# Minibinder variants against ribonuclease P protein

The target is the ribonuclease P protein component from a Chloroflexota bacterium.

Target sequence: MGLSKHRRLRRREEFRRALRDGKRARDALLSITAVRSELPNADSRYGFAIPKRVGGAVVRNRIKRRLRAIVGKSDHPKGWDYVIYAFPAAANATSEKLAGSVNRLVRRLKPGNRTRSKSTSR

Starting 92-residue minibinder: DEELEREIEETGRRLERRARELREEGASPEEIERFIRELSRLASSFFEEVSRRNPPPEDVEMSELMAELIFFIITAEDLEREFRRRLRRLRQ

Folding the sequences together gives this model.
């Protein structure tokens, strides 16, 4: 059981838009970029960037599956696209630590909670 | 595209070495400003170059080039924050 297909970023253009326009937060395990979806009421979507420096294909696919399970169960605000980048430390992290990282970083990004046009959100 | 991945990685290492030098020497405001501009210029340049490429299969290989770009941008942003803070302290 994982993340349904319509909740995945899969095209180069979708990753490019997130990197261009998105906000980023990071910790020792992950970096997460969030950008508003083109469809504000749509389910949030997730893309995963797991480089070769994290491990071989088996290791990287395992991390991807674990992250998909985590975000598939998450109650993150609708209308956002996320790109989740994994650092090498993610290979040895427990699912609980990965989930904690995801939730903490998404909270730090504050998607869907703010009207950014009027305030300095420091 | 392994050549671009390598270039991005090598450029990142070079920027980290330069940052170390600037920390060691107590860089002047002018040196810090130049470094910050270089960080921004390189991030934009690599973003554009990656954006123009036909990606490999989107799952893992698109992730590899995109992952290197993401890491470079994260590094550049961290360095920019650090050196903007140093610049502010020098101008107080």
């Amino acid at each position: 059981m994982g993340l349904s297909k319509h909740r995945r970023l899969r095209r180069r253009e979708e990753f490019r838009r997130a990197l261009r326009d998105g906000k980023r937060a990071r910790d020792a395990l992950l970096s997460i970029t969030a950008v508003r979806s083109e469809l504000p009421n749509a389910d949030s979507r997730y893309g995963f960037a797991i480089p070769k420096r994290v491990g071989g294909a088996v290791v990287r696919n395992r991390i991807k599956r674990r992250l998909r399970a985590i975000v598939g169960k998450s109650d993150h605000p609708k209308g956002w696209d996320y790109v989740i980048y994994a650092f090498p430390a993610a290979a040895n992290a427990t699912s609980e630590k990965l989930a904690g990282s995801v939730n903490r970083l998404v909270r730090r990004l504050k998607p869907g909670n703010r009207t950014r046009s009027k305030s300095t959100s420091r | 595209d392994e050549e671009l991945e390598r270039e991005i990685e090598e450029t990142g290492r070079r920027l980290e070495r330069r940052a170390r030098e600037l920390r060691e020497e107590g860089a002047s405001p002018e040196e810090i400003e130049r470094f910050i501009r270089e960080l921004s210029r390189l991030a934009s340049s690599f973003f554009e170059e990656v954006s123009r490429r036909n990606p490999p299969p989107e799952d893992v290989e698109m992730s590899e080039l995109m992952a290197e770009l993401i890491f470079f941008i994260i590094t550049a942003e961290d360095l920019e924050r650090e050196f903007r803070r140093r610049l502010r302290r020098l101008r107080q």

Nothing here was measured: all structures and effects on binding are computed predictions.

## Helix 2 and the start of helix 3

The starting design is the first reference, and the first change is Ser51Thr, in binder helix 2. Ser51 hydrogen-bonds to target Arg16 and, through its backbone, to target Arg12. In the computational screen, the change is predicted to leave binding about the same. Thr51 keeps the backbone bond and rests against both arginines but loses the bond to Arg16, plausibly an even trade. The reference stays.

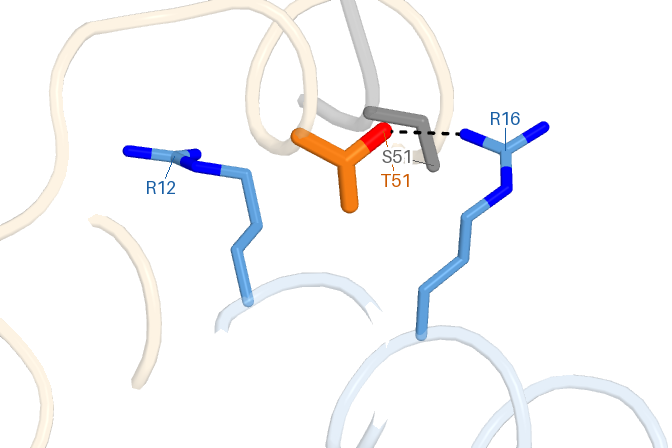
Ser51Thr beside target Arg12 and Arg16, with the old side chain gray, the new one orange and target residues blue. In every panel, a dashed line is a polar contact in that particular model; the discussion ignores those that don't recur across predictions.

Phe47Ala, Asp59Ile and Asp78Ile come together. Phe47 in helix 2 lies against target Arg16 and Leu19, Asp59 in the following loop has no stable contact, and Asp78 in helix 3 forms a salt bridge with target Arg26. This binder is predicted to underperform the reference and is dropped. The model cannot place it reliably. Losing a large hydrophobic side chain or removing acids near a basic target could each be responsible.

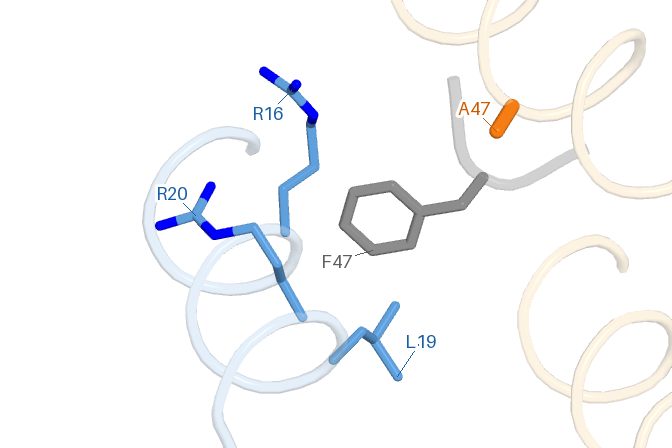
Phe47Ala with target Arg16, Leu19 and Arg20.

Next are Glu5Asp, Arg53Thr and Glu64Met. Glu5 in helix 1 grazes target Lys52, and the binder's Arg53 in helix 2 makes a backbone hydrogen bond to target Arg12. Glu64 in helix 3 lies against target Lys52, hydrogen-bonds to its backbone and pairs with target Arg60. The predicted verdict is a far worse binder, so the reference stays. No dependable pose emerges. Methionine cannot reproduce the polar contacts of Glu64, a possible cause that this combination does not isolate.

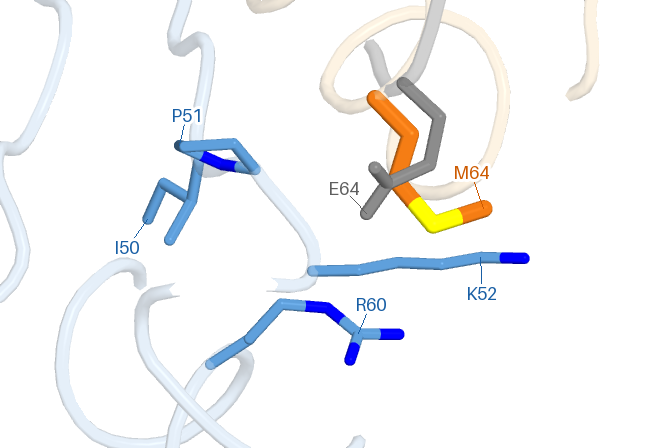
Glu64Met with target Ile50, Pro51, Lys52 and Arg60.

Another variant combines Glu61Asp, Glu64Arg and Ile73Val. Glu61 in the loop has no lasting contact, Glu64 engages target Lys52 and Arg60, and Ile73 in helix 3 only brushes target Arg24. Predicted binding goes down, and the variant is set aside. Its placement is again uncertain. Arg64 brings positive charge to a basic site, and two weaker variants now share the loss of Glu64, which is suggestive but not proof.

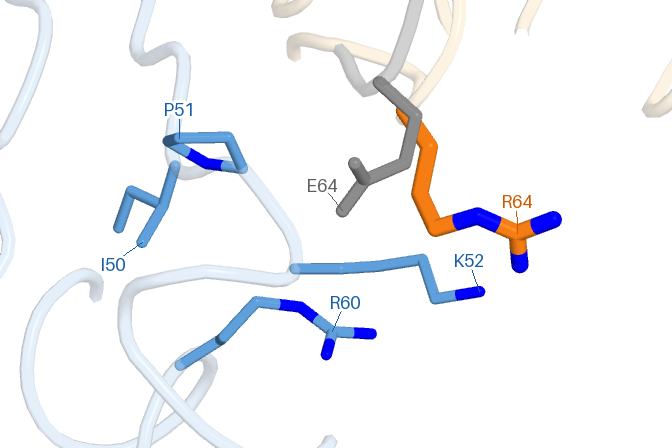
Glu64Arg with target Ile50, Pro51, Lys52 and Arg60.

## The loop and the face of helix 3

Val60Glu and Met62Leu, both in the loop, accompany Asp78Lys. Val60 has no consistent partner, Met62 touches target Arg12, and Asp78 pairs with target Arg26. The screen predicts little change in binding, and the reference stays. Glu60 forms salt bridges with target Arg8 and Arg68, and Leu62 settles against target Phe15, Phe48 and Ala49, while Lys78 puts a like charge near Arg26. Gains in the loop may offset that repulsion.

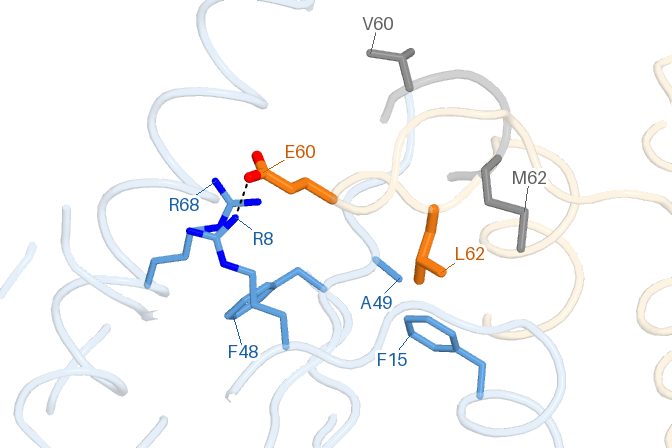
Val60Glu and Met62Leu with target Arg8, Phe15, Phe48, Ala49 and Arg68, the old binder overlaid on the new pose.

Met66Leu alters a helix 3 residue that sits against target Phe15. The binder with this change matches the reference in predicted binding and is not kept. Leu66 also touches Phe15, so either hydrophobic side chain appears to serve.

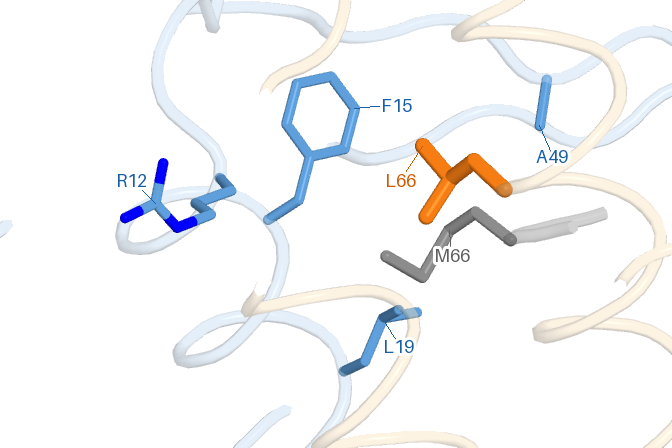
Met66Leu with target Arg12, Phe15, Leu19 and Ala49.

## The helices around target Leu19 and Tyr85

Phe47Leu replaces the helix 2 ring that lies on target Arg16 and Leu19. The prediction marks it as probably a better binder, and it becomes the reference. Leu47 contacts target Arg20 instead. In the loop, Val60 now reaches target Arg12 and Phe15, and Glu61 reaches target Phe48. A smaller but still hydrophobic side chain may let the binder seat differently, bringing the loop into play.

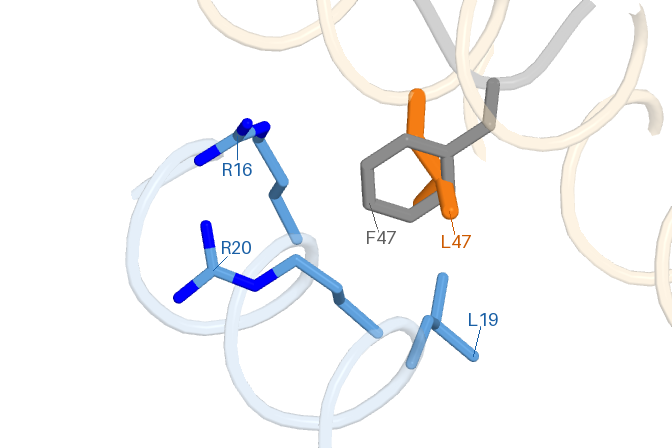
Phe47Leu with target Arg16, Leu19 and Arg20.

Ser51Thr returns with Pro57Ser and Phe71Tyr. In this reference, Ser51 touches target Arg16, Pro57 in the loop has no regular contact, and Phe71 in helix 3 rests on target Tyr85. Binding goes up in the prediction, and all three changes are carried forward. Thr51 adds target Glu13, Tyr71 adds target Arg53, and Ser57 remains without a partner. Binder Glu58 also pairs with target Arg12, and binder Ile73 meets target Leu19. Broader packing may explain the gain, but no single change can be credited.

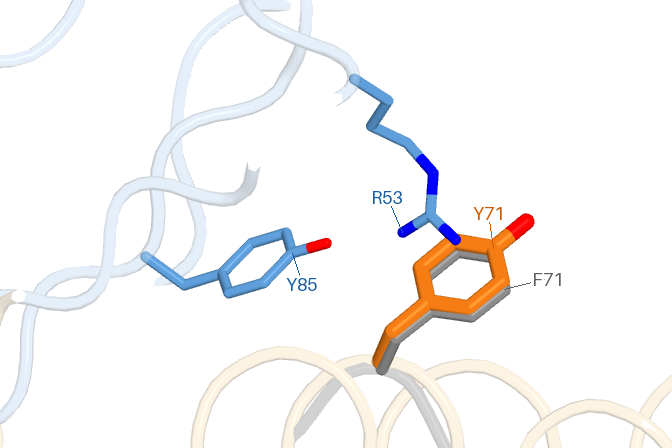
Phe71Tyr with target Arg53 and Tyr85.

Ile73Arg changes the helix 3 residue now lying against target Leu19. It is predicted to weaken binding sharply and is discarded. Arg73 hydrogen-bonds to the backbone of Leu19 but sits near target Arg24, and several binder contacts with target Arg12 disappear. Exchanging hydrophobic packing for a charge beside another arginine probably costs more than the new bond returns.

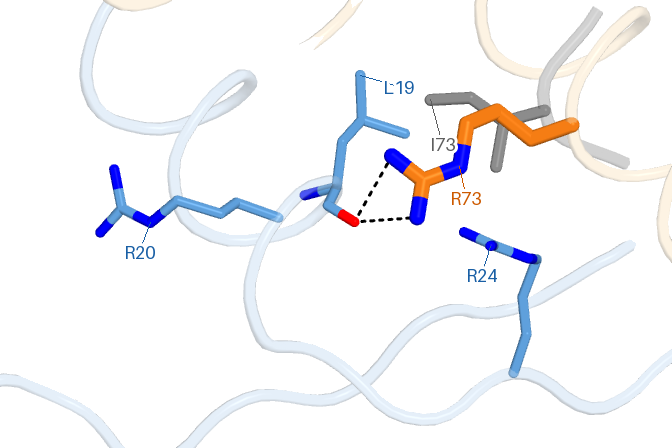
Ile73Arg with target Leu19, Arg20 and Arg24.

## The loop between helices 2 and 3

Glu61Arg reverses the charge of a loop residue that now touches target Phe48 and pairs with target Arg68. This binder is expected to perform about as well as the reference, which stays. The pose shifts, leaving Arg61 without a stable partner, while binder Met62 picks up target Arg10 and Arg12. The loop seems able to rearrange and compensate for the missing salt bridge.

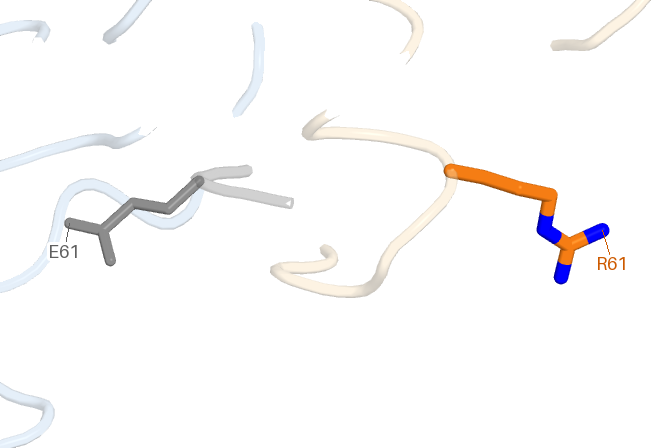
Glu61Arg, with the old binder overlaid on the new pose and no target residue near enough to draw.

Asn54Ile sits at the start of the loop, where Asn54 makes only glancing contact with target Arg12. The predicted verdict is a far better binder, and it becomes the reference. Ile54 lies against Arg12 and hydrogen-bonds to it through the backbone. Binder Thr51 and Pro56 also close in on this arginine, while binder Asp1 and Val50 let go. Arginine has a long nonpolar stem beneath its charged tip, and isoleucine probably helps cradle the stem while backbone carbonyls hold the tip.

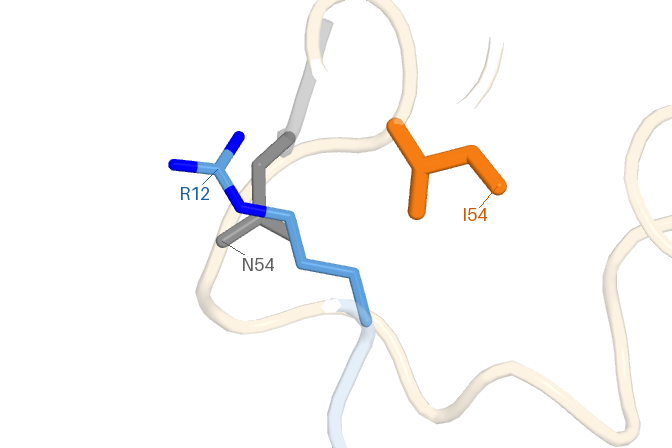
Asn54Ile with target Arg12.

## The helices over the target's sheet and helix

Tyr71Met removes the helix 3 ring that now contacts target Arg53, Tyr85 and Phe87. Predicted binding stays put, and Tyr71 is retained. Met71 keeps Tyr85 and Phe87 but not Arg53, suggesting that hydrophobic bulk matters more here than the ring or its hydroxyl.

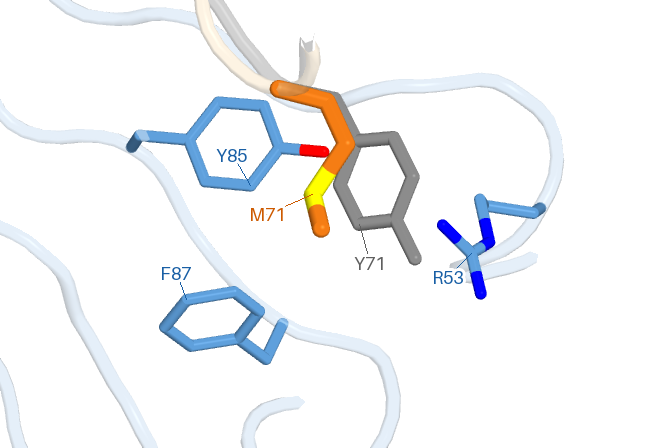
Tyr71Met with target Arg53, Tyr85 and Phe87.

Ile70Leu changes the shape of a helix 3 side chain lodged among target Phe15, Leu19 and Tyr85. The screen predicts much weaker binding, so Ile70 stays. Leu70 keeps Leu19 and Tyr85 but loses Phe15, and binder Ile73 comes away from Leu19. The two side chains are the same size but branch differently, so this site probably selects for shape as well as hydrophobicity.

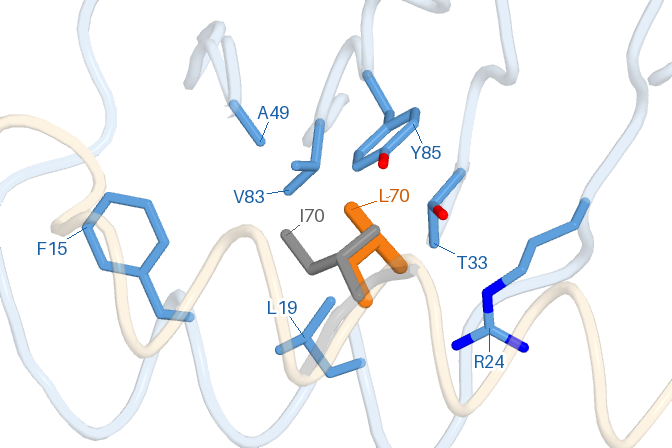
Ile70Leu among target Phe15, Leu19, Ala49, Val83 and Tyr85.

Leu47Asp, Thr51Ala and Tyr71Glu span both helices. Leu47 now covers target Arg16, Leu19 and Arg20, Thr51 engages target Arg12 and Arg16, and Tyr71 lies on target Arg53, Tyr85 and Phe87. This binder is predicted to fall far short of the reference and is dropped. Asp47 pairs with Arg16, and Glu71 pairs with Arg53 and hydrogen-bonds to Tyr85. However, Ala51 scarcely reaches Arg12, and binder Ile54 loses its hold there. The new salt bridges apparently cannot replace the lost packing.

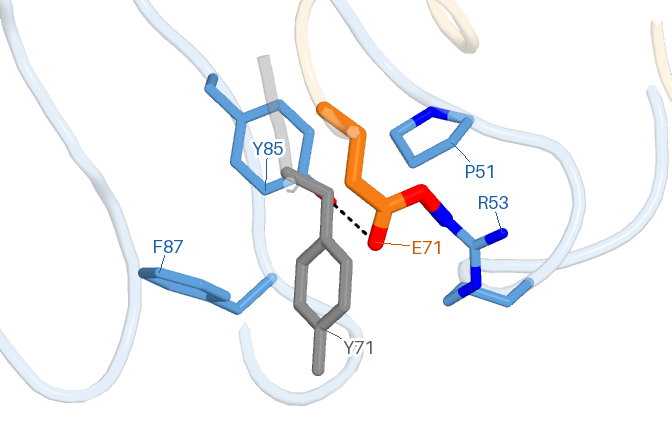
Tyr71Glu with target Pro51, Arg53, Tyr85 and Phe87.

Leu47Asp then appears alone, again replacing the leucine against target Arg16, Leu19 and Arg20. The prediction again reads as a far worse binder, and Leu47 stays. Asp47 pairs with Arg16 but abandons Leu19 and Arg20, and binder Glu48 loses its own salt bridge to Arg16. The acid thus seems to trade one ion pair for another while giving up hydrophobic contact. It suffices for a large predicted loss, though that does not clear its two earlier companions.

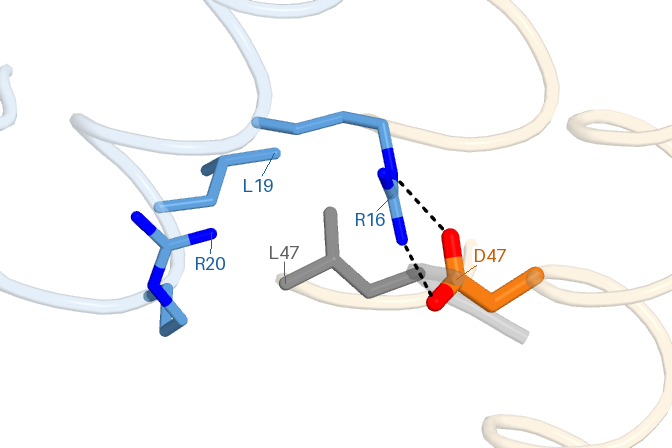
Leu47Asp with target Arg16, Leu19 and Arg20.

Glu61Ala, Ala67Tyr and Ile70Met come next. Glu61 pairs with target Arg8 and Arg68 and touches target Phe48. In helix 3, Ala67 meets target Pro51, and Ile70 meets target Phe15, Leu19 and Tyr85. Modelled binding goes down, and the reference stays. Ala61 loses the salt bridges, while Tyr67 spreads over target Ala49, Ile50 and Pro51. Met70 gains target Ala49 and Val83 but, like Leu70, misses Phe15. That shared loss may matter, although the three effects cannot be separated.

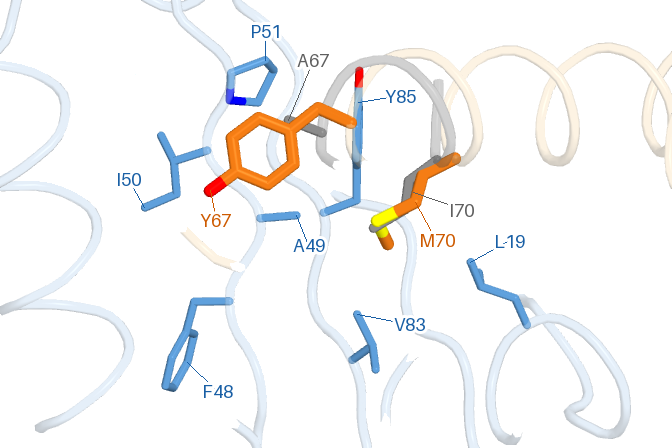
Ile70Met and Ala67Tyr with target Leu19, Ala49, Ile50, Pro51, Val83 and Tyr85.

## The loop beside target Arg10

Val60Gly removes a side chain that now touches target Arg10, Arg11, Arg12 and Phe15, at a position that also makes a backbone-to-backbone hydrogen bond with Arg10. The change is predicted to weaken binding and is not kept. Gly60 bonds to the backbone of target Phe48 instead, and binder Thr51 and Pro56 lose their packing against Arg12. Unlike the glutamate tolerated here earlier, glycine offers no side chain and adds flexibility, which probably loosens the loop.

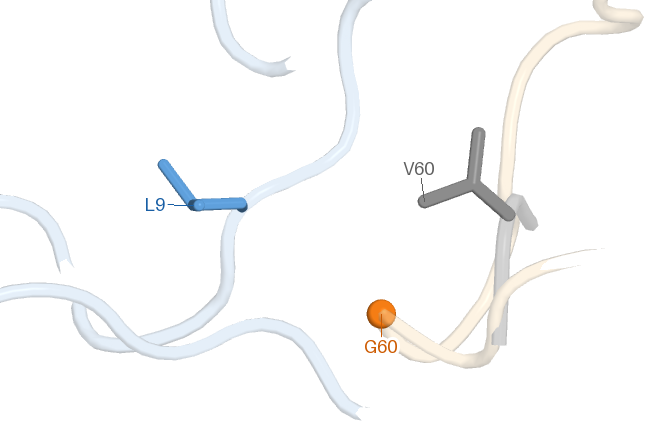
Val60Gly near target Leu9, with the old binder overlaid on the new pose.

## The interface as a whole

The best design carries Phe47Leu, Ser51Thr, Asn54Ile, Pro57Ser and Phe71Tyr. It is predicted to bind far better than the start, and its interface is modelled with confidence.

Final sequence: DEELEREIEETGRRLERRARELREEGASPEEIERFIRELSRLASSFLEEVTRRIPPSEDVEMSELMAELIYFIITAEDLEREFRRRLRRLRQ

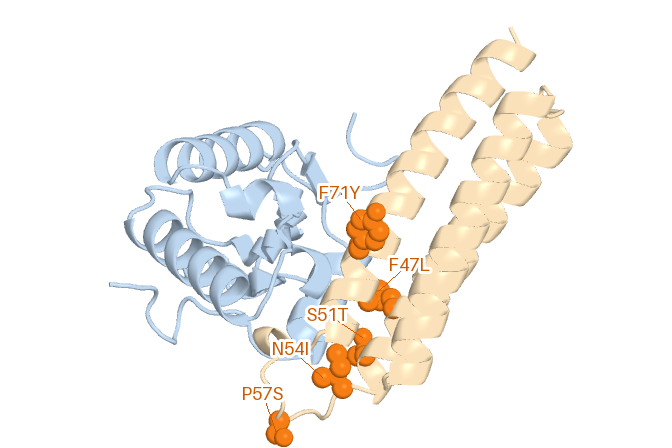
The final complex, with the target pale blue, the binder pale orange and side chains that differ from the start as orange spheres.

The predictions favor close nonpolar packing against this arginine-rich target. Binder Leu47 covers target Arg16, Leu19 and Arg20, while binder Thr51, Ile54, Pro56 and Val60 surround target Arg12, helped by backbone hydrogen bonds. Leu47 and Ile54 have the clearest support from single changes.

In helix 3, the predictions favor isoleucine at position 70, among target Phe15, Leu19 and Tyr85, and a hydrophobic residue at 73. There is more latitude at 66, where methionine or leucine serves, and at 71, where tyrosine or methionine does.

Acids complement this core: binder Glu48, Glu68, Glu77 and Asp78 pair with target Arg16, Arg53, Arg24 and Arg26, respectively, though none was tested alone. Glu64 looks worth keeping on the evidence of combined changes, whereas Glu61 appears replaceable.

The predictions disfavor aspartate at 47, glycine at 60, leucine at 70 and arginine at 73. Even on so basic a surface, they do not reward a salt bridge gained at the expense of well-fitted hydrophobic packing.